# Designing a minibinder for a DinB-like protein

The target is a DinB-like domain-containing protein from Streptomycetaceae.

Target sequence: MSGWQGLALLMFRQVRAELTRMVDAGALGREPGPDANSAAWLVWHVARGQDRNLSELAGLPQVYVEQGWAARFGRPADPSDTGYGHTPAEAAAFRGAGAPGAAVLLGYLDAVHDRVEGYLAAAPAGDLARTAPSPTLGTAESVEARLAAQLADSLAHVGQLGLLPD

Starting binder: EIDLDTIYALLFALRNGGPFRETFARYGIASFEEYLKALIELLSSRDPKVLRHLFAPDRKSLPFAEVRS

Every structure and outcome here comes from computation, and none has been measured.

## 1. L36E

Assuming the L36E variant were built, would it beat the starting design, our first reference, at binding the target?

Result: Probably not; it is predicted to fall far short. Binder L36, on helix 3, rests against target W4, L7 and A8, whereas the variant cannot be placed reliably. Burying a charge in this hydrophobic patch is probably costly.

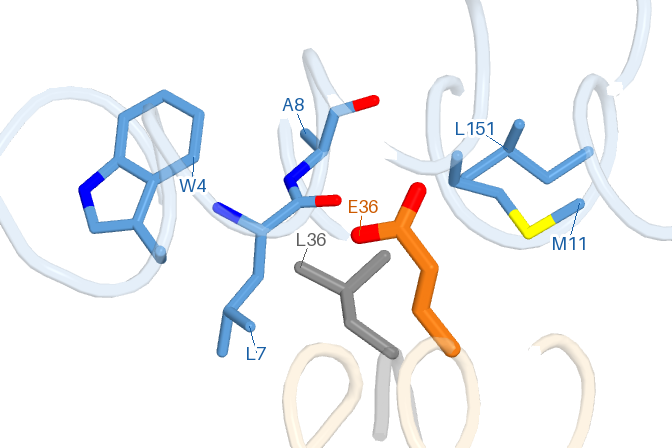
L36E near target W4, L7 and A8, overlaid on the reference pose, with the old side chain gray, the new orange and target residues blue. Here and below, any dashes link polar atoms that lie close in one sampled model; the discussion ignores those that don't recur across predictions.

## 2. Y35F, F55R, F64Y

Does combining Y35F, F55R and F64Y improve binding?

Result: No; predicted binding is about the same, so the reference stays. The binder shifts, and its residue 35 still touches target A148 but loses its hydroxyl's hydrogen bond to that backbone. Binder residue 55 trades target L155, A156 and G159 for L163, while residue 64 moves from target Q160 and L163 to A36 and N37. Gains and losses may cancel.

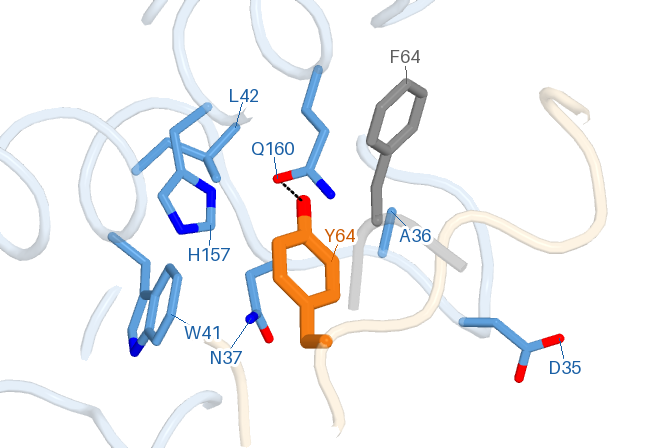
F64Y in the new pose, near target A36, N37 and Q160.

## 3. L11Y, E33K, R52K

Where does the variant with L11Y, E33K and R52K land relative to the reference?

Result: Far below it in the prediction, with no dependable binding position. In the reference, binder L11 meets target A152, binder E33 hydrogen-bonds to the backbone of target W4, and binder R52 grazes target L163. A bulky tyrosine or the charge reversal could be responsible, but their effects cannot be separated.

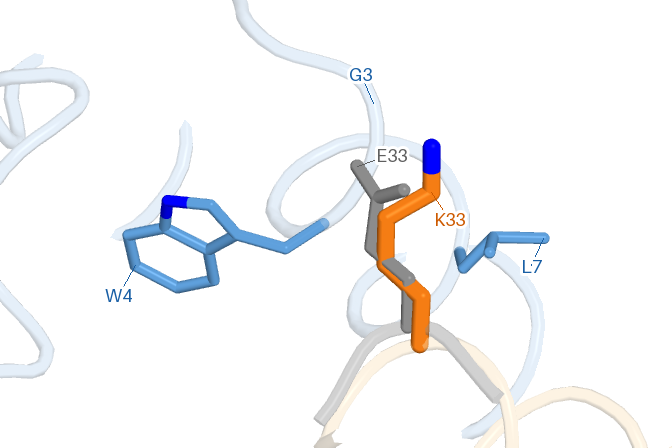
E33K beside target G3, W4 and L7.

## 4. L43Y, E66D, V67N, S69Q

Is the variant with L43Y, E66D, V67N and S69Q going to bind worse?

Result: No, it is predicted to bind better and becomes the reference. Binder Y43 keeps leucine's contacts with target M11 and L155 and also reaches Q14.

In the binder's tail, D66 only brushes target H157. Binder N67, replacing a barely engaged valine, packs against target W41 and hydrogen-bonds to N37 and the backbones of G85 and H86. Binder residue 69 leaves target Y84 for D153 and bonds through its backbone to target H45. An amide plausibly suits these polar target loops, though no single change can claim the gain.

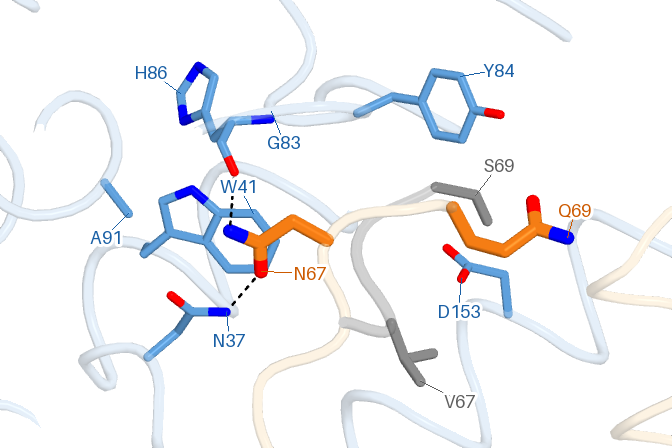
V67N and S69Q in the new pose, near target N37, W41, H86 and D153.

## 5. F55R

Does the F55R variant gain or lose affinity?

Result: It gains predicted affinity and is carried forward. Binder residue 55 leaves target L155, A156 and G159 to form a salt bridge with target E18, which binder R52 gives up. It also lies against target R21, despite their like charges. Elsewhere, binder Y8, L11 and L39 pick up target G159, L155 and L151, respectively.

The benefit may come from this wider rearrangement. Context seems to matter, since R55 makes no such bridge in variant 2.

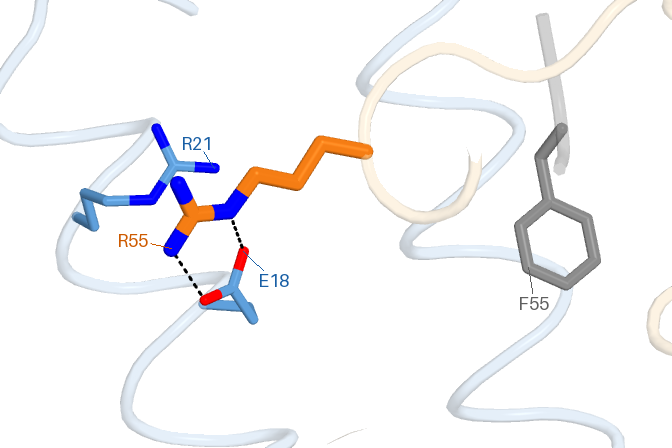
F55R in the new pose, with target E18 and R21.

## 6. F20I, I40V, Q69I

If built, would a variant with F20I, I40V and Q69I outdo the reference?

Result: Probably not; they are predicted to be even, and the reference stays. Binder residue 20 keeps target A145 and swaps E144 for A148, while the smaller V40 still reaches target L7, L10 and M11. Binder residue 69 retains its bond to target H45, which uses the binder's backbone and so needs no glutamine.

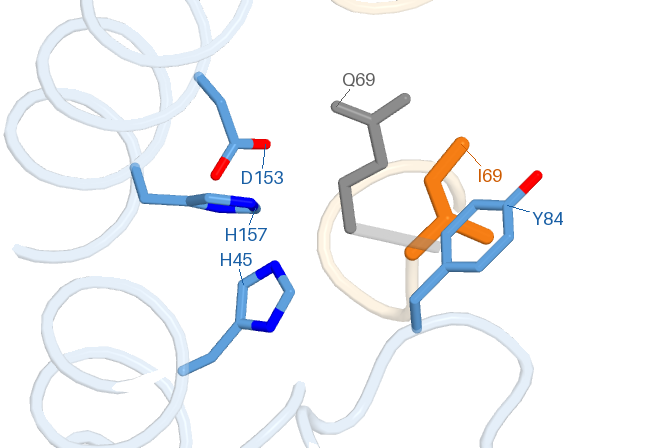
Q69I near target H45, Y84 and D153.

## 7. I40A, R55H, R59L

Do I40A, R55H and R59L together represent an improvement?

Result: No, a large predicted regression. Binder A40 loses target L7 and scarcely reaches L10 and M11. Binder H55 sits against target G159 and L163, and the salt bridge to E18 is gone. Binder residue 59 is peripheral either way, so lost packing and lost charge pairing are the likelier causes.

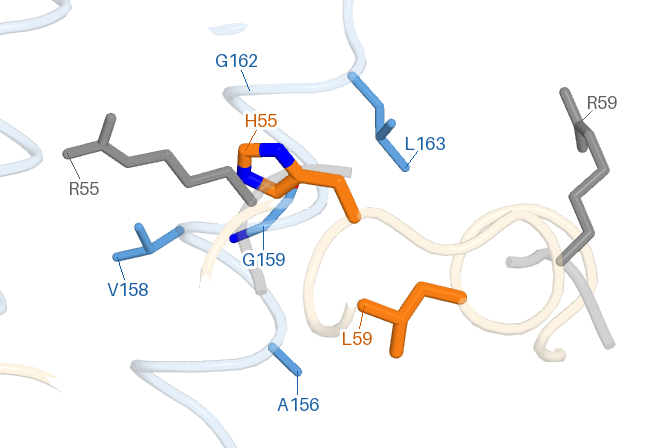
R55H and R59L in the new pose, near target G159 and L163.

## 8. F20K, Y35F, I40V

Where do F20K, Y35F and I40V put the design relative to the reference?

Result: Above it in the prediction, making this the new reference. Binder K20 lies against target A145 and A148, and nearby binder G18 gains a backbone hydrogen bond to target E141. Binder F35 gives up target A148, and binder V40 keeps target L10 and M11 but loses L7. Lysine may suit the acidic neighborhood of target E141 and E144, but these mixed contacts do not clearly explain the gain.

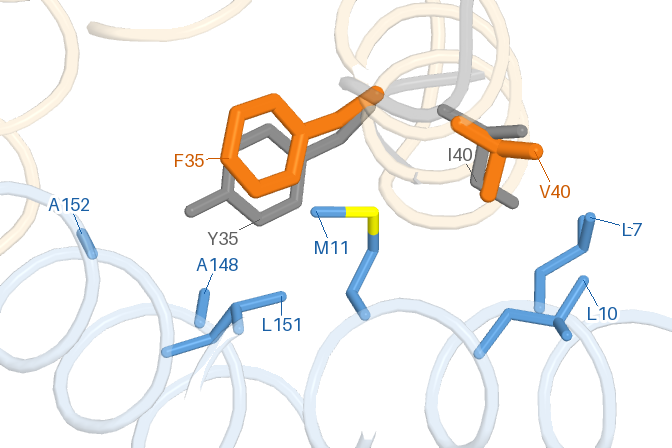
I40V and Y35F near target L10, M11, A148 and L151.

## 9. D47V, P63A, D66S

Will the variant with D47V, P63A and D66S bind worse?

Result: Yes, it is predicted to bind much worse. Binder S66 gains hydrogen bonds to target N37 and H157, but the binder shifts, pulling its Y8 off target A156 and G159 and its F12 off A156. Binder D47 has no lasting contact and P63 only grazes target Q160, so they may matter by shaping the binder's loops.

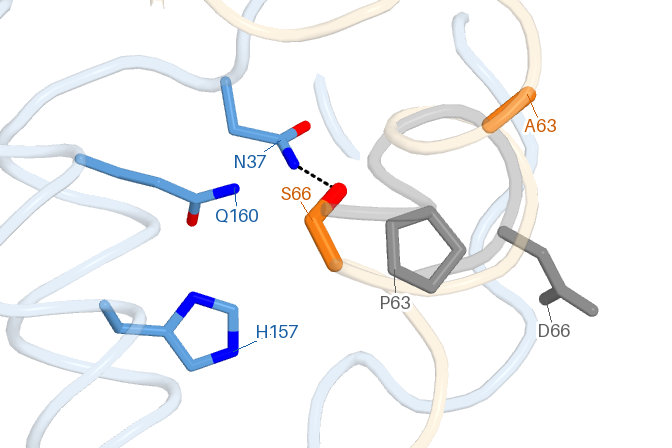
D66S and P63A in the new pose, near target N37, H157 and Q160.

## 10. L36M, A56E, F64M, N67D

With L36M, A56E, F64M and N67D, is affinity gained or lost?

Result: Predicted affinity drops sharply, and no convincing complex emerges. Binder A56 is marginal in the reference, but the others are well engaged: L36 with target W4, L7 and A8, F64 with target A36, L163 and L164, and N67 with the backbone of target N37. Disturbing any of these could contribute, as could the added negative charge.

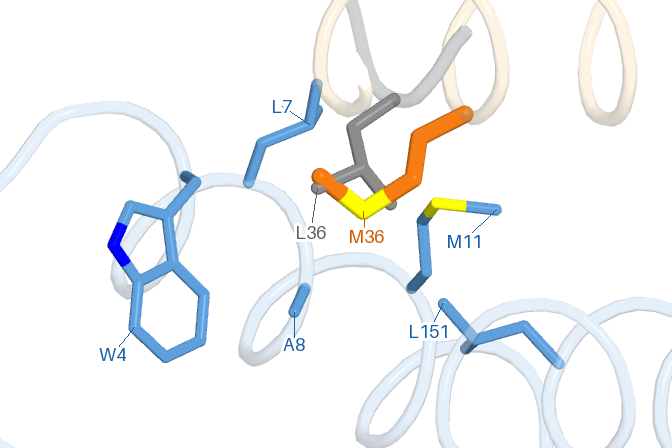
L36M beside target W4, L7 and A8.

## 11. L11V, L42D, K49E

Would a binder built with L11V, L42D and K49E beat the reference?

Result: Probably not; it is expected to fall far short, and its placement is uncertain. Valine may be too short to replace binder L11 against target A152, L155 and A156. Binder L42 and K49 make no consistent target contact, so acidic residues there might instead unsettle the binder's own helices.

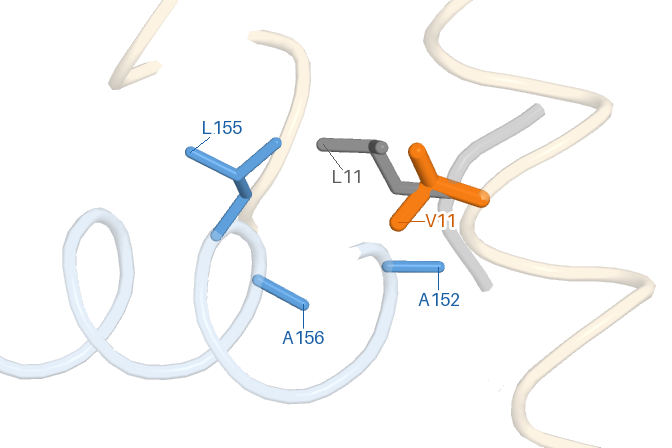
L11V facing target A152, L155 and A156.

## 12. L36I

Is the L36I variant an improvement?

Result: No, a large computed regression. Binder L36 fits against target W4, L7 and A8, yet its isomer yields no trustworthy arrangement. Isoleucine is similarly hydrophobic but branches closer to the backbone, which suggests that this position depends on shape as well as hydrophobicity.

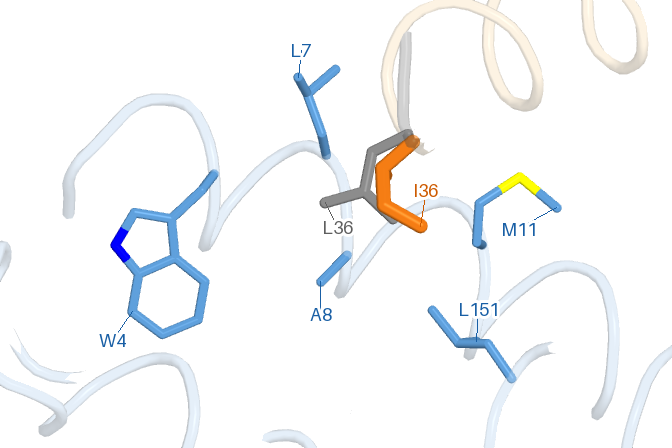
L36I near target W4, L7, A8 and M11.

## 13. R15D, Y43F, L54K

Where does the variant with R15D, Y43F and L54K stand against the reference?

Result: Far below it, as modelled. Binder R15's salt bridge with target D153 gives way to two neighboring negative charges, a plausible cause. However, binder F43 also loses target L155, and residue 54 loses its faint touch on target G159. The binder shifts, and its Y8 and G18 lose their contacts. A new salt bridge from binder R21 to target E144 apparently cannot compensate.

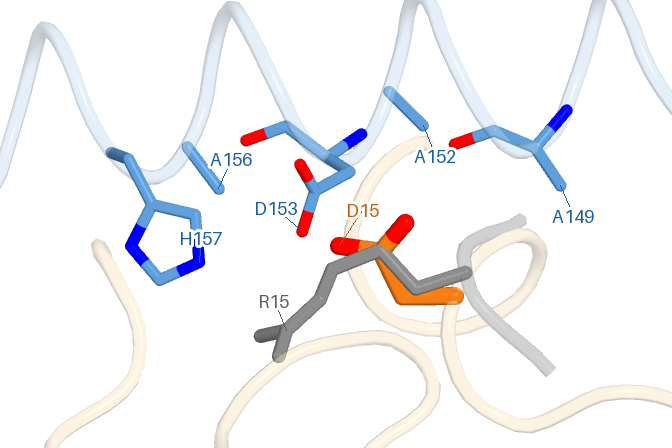
R15D beside target A152, D153 and A156.

## 14. D66S

Is the D66S variant going to bind worse?

Result: No, about equally by prediction, so the reference keeps D66. Either side chain only skims target D35 and Q160, and binder N67 adds a contact with target W41. This points toward D47V, P63A or the combination as the trouble in variant 9.

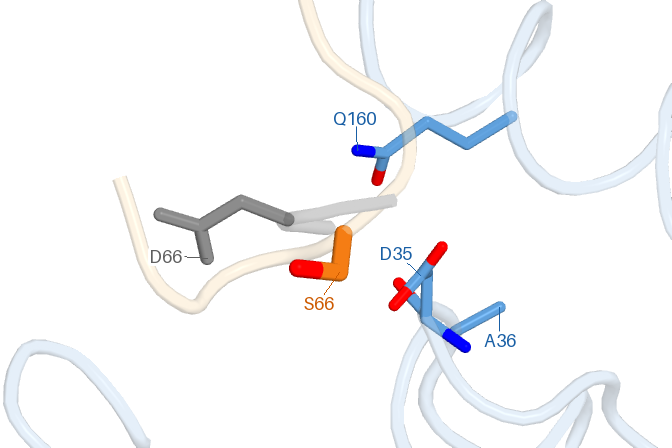
D66S near target D35, A36 and Q160.

## 15. L62G, D66S, Q69I

Does the variant with L62G, D66S and Q69I gain or lose affinity?

Result: It loses a great deal of predicted affinity. Glycine removes binder L62's packing against target G159, Q160 and L163, binder I69 trades target H45 for Y84, and binder Y8 and F12 lose target A156. L62G is the leading suspect, since D66S is tolerated alone and Q69I within variant 6.

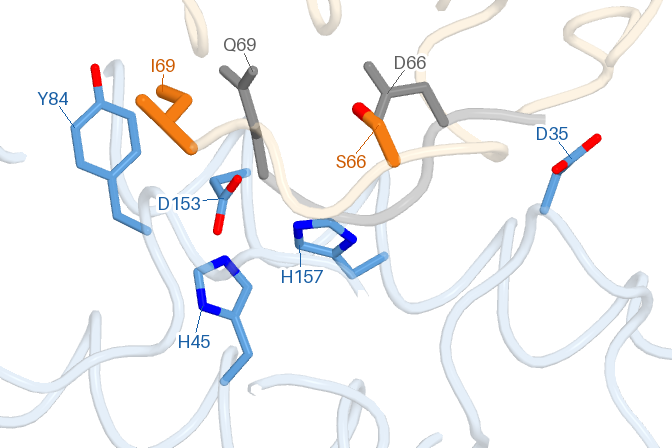
Q69I and D66S near target D35, H45 and Y84.

## 16. A56P

Assuming the A56P variant were made, would it beat the reference?

Result: Probably not; it is predicted to fall far behind. Binder residue 56 only grazes target L163 before and after. Binder N67 gains hydrogen bonds to target G85 and H86, but binder Y8 loses target A156 and G159, and binder K20 loses target A148. Proline's restricted backbone may redirect the loop and disturb distant packing.

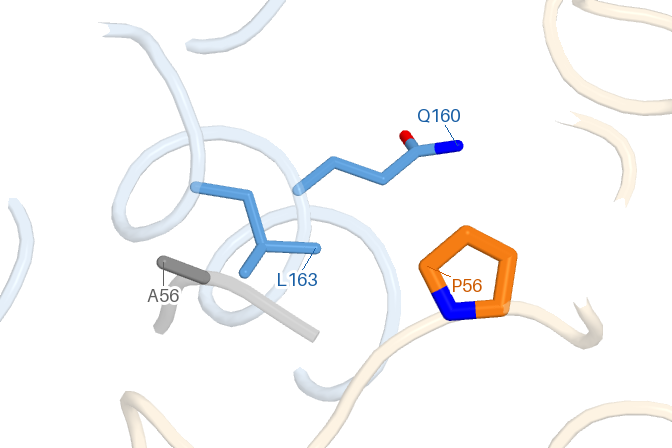
A56P in the new pose, near target Q160 and L163.

## What this target wants

The best design is variant 8, predicted to bind far better than the start. It carries F20K, Y35F, I40V, L43Y, F55R, E66D, V67N and S69Q.

Final sequence: EIDLDTIYALLFALRNGGPKRETFARYGIASFEEFLKALVELYSSRDPKVLRHLRAPDRKSLPFADNRQ

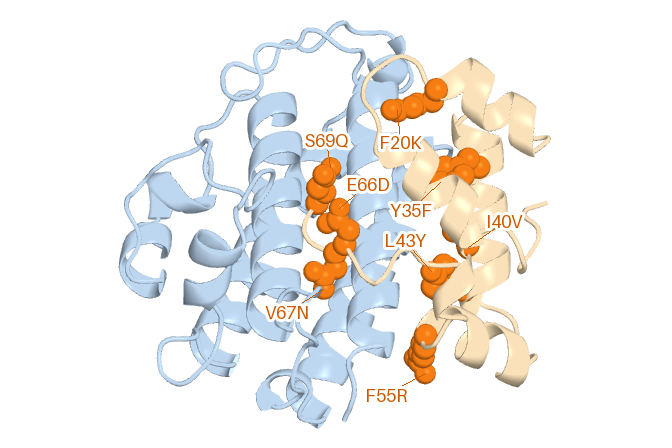
The final complex, with the target pale blue, the binder pale orange and side chains that differ from the start as orange spheres.

The predictions favor a hydrophobic face on binder helix 3 against target W4, L7, L10 and M11: leucine specifically at 36, valine or isoleucine at 40, and possibly tyrosine at 43. Binder Y8, L11, F12, L62 and F64 extend the packing with large nonpolar or aromatic side chains along target A152 to L164.

Around that core, they favor arginines at binder 15 and 55, paired with target D153 and E18, and a tail that can hydrogen-bond to target N37 and H45. Binder positions 20, 35 and 66 appear more forgiving.

They disfavor charge or early branching at binder 36 and proline at 56. Less certainly, because those changes come in groups, they also warn against shrinking binder 11 or 62, cutting 40 down to alanine, and placing an acid opposite target D153.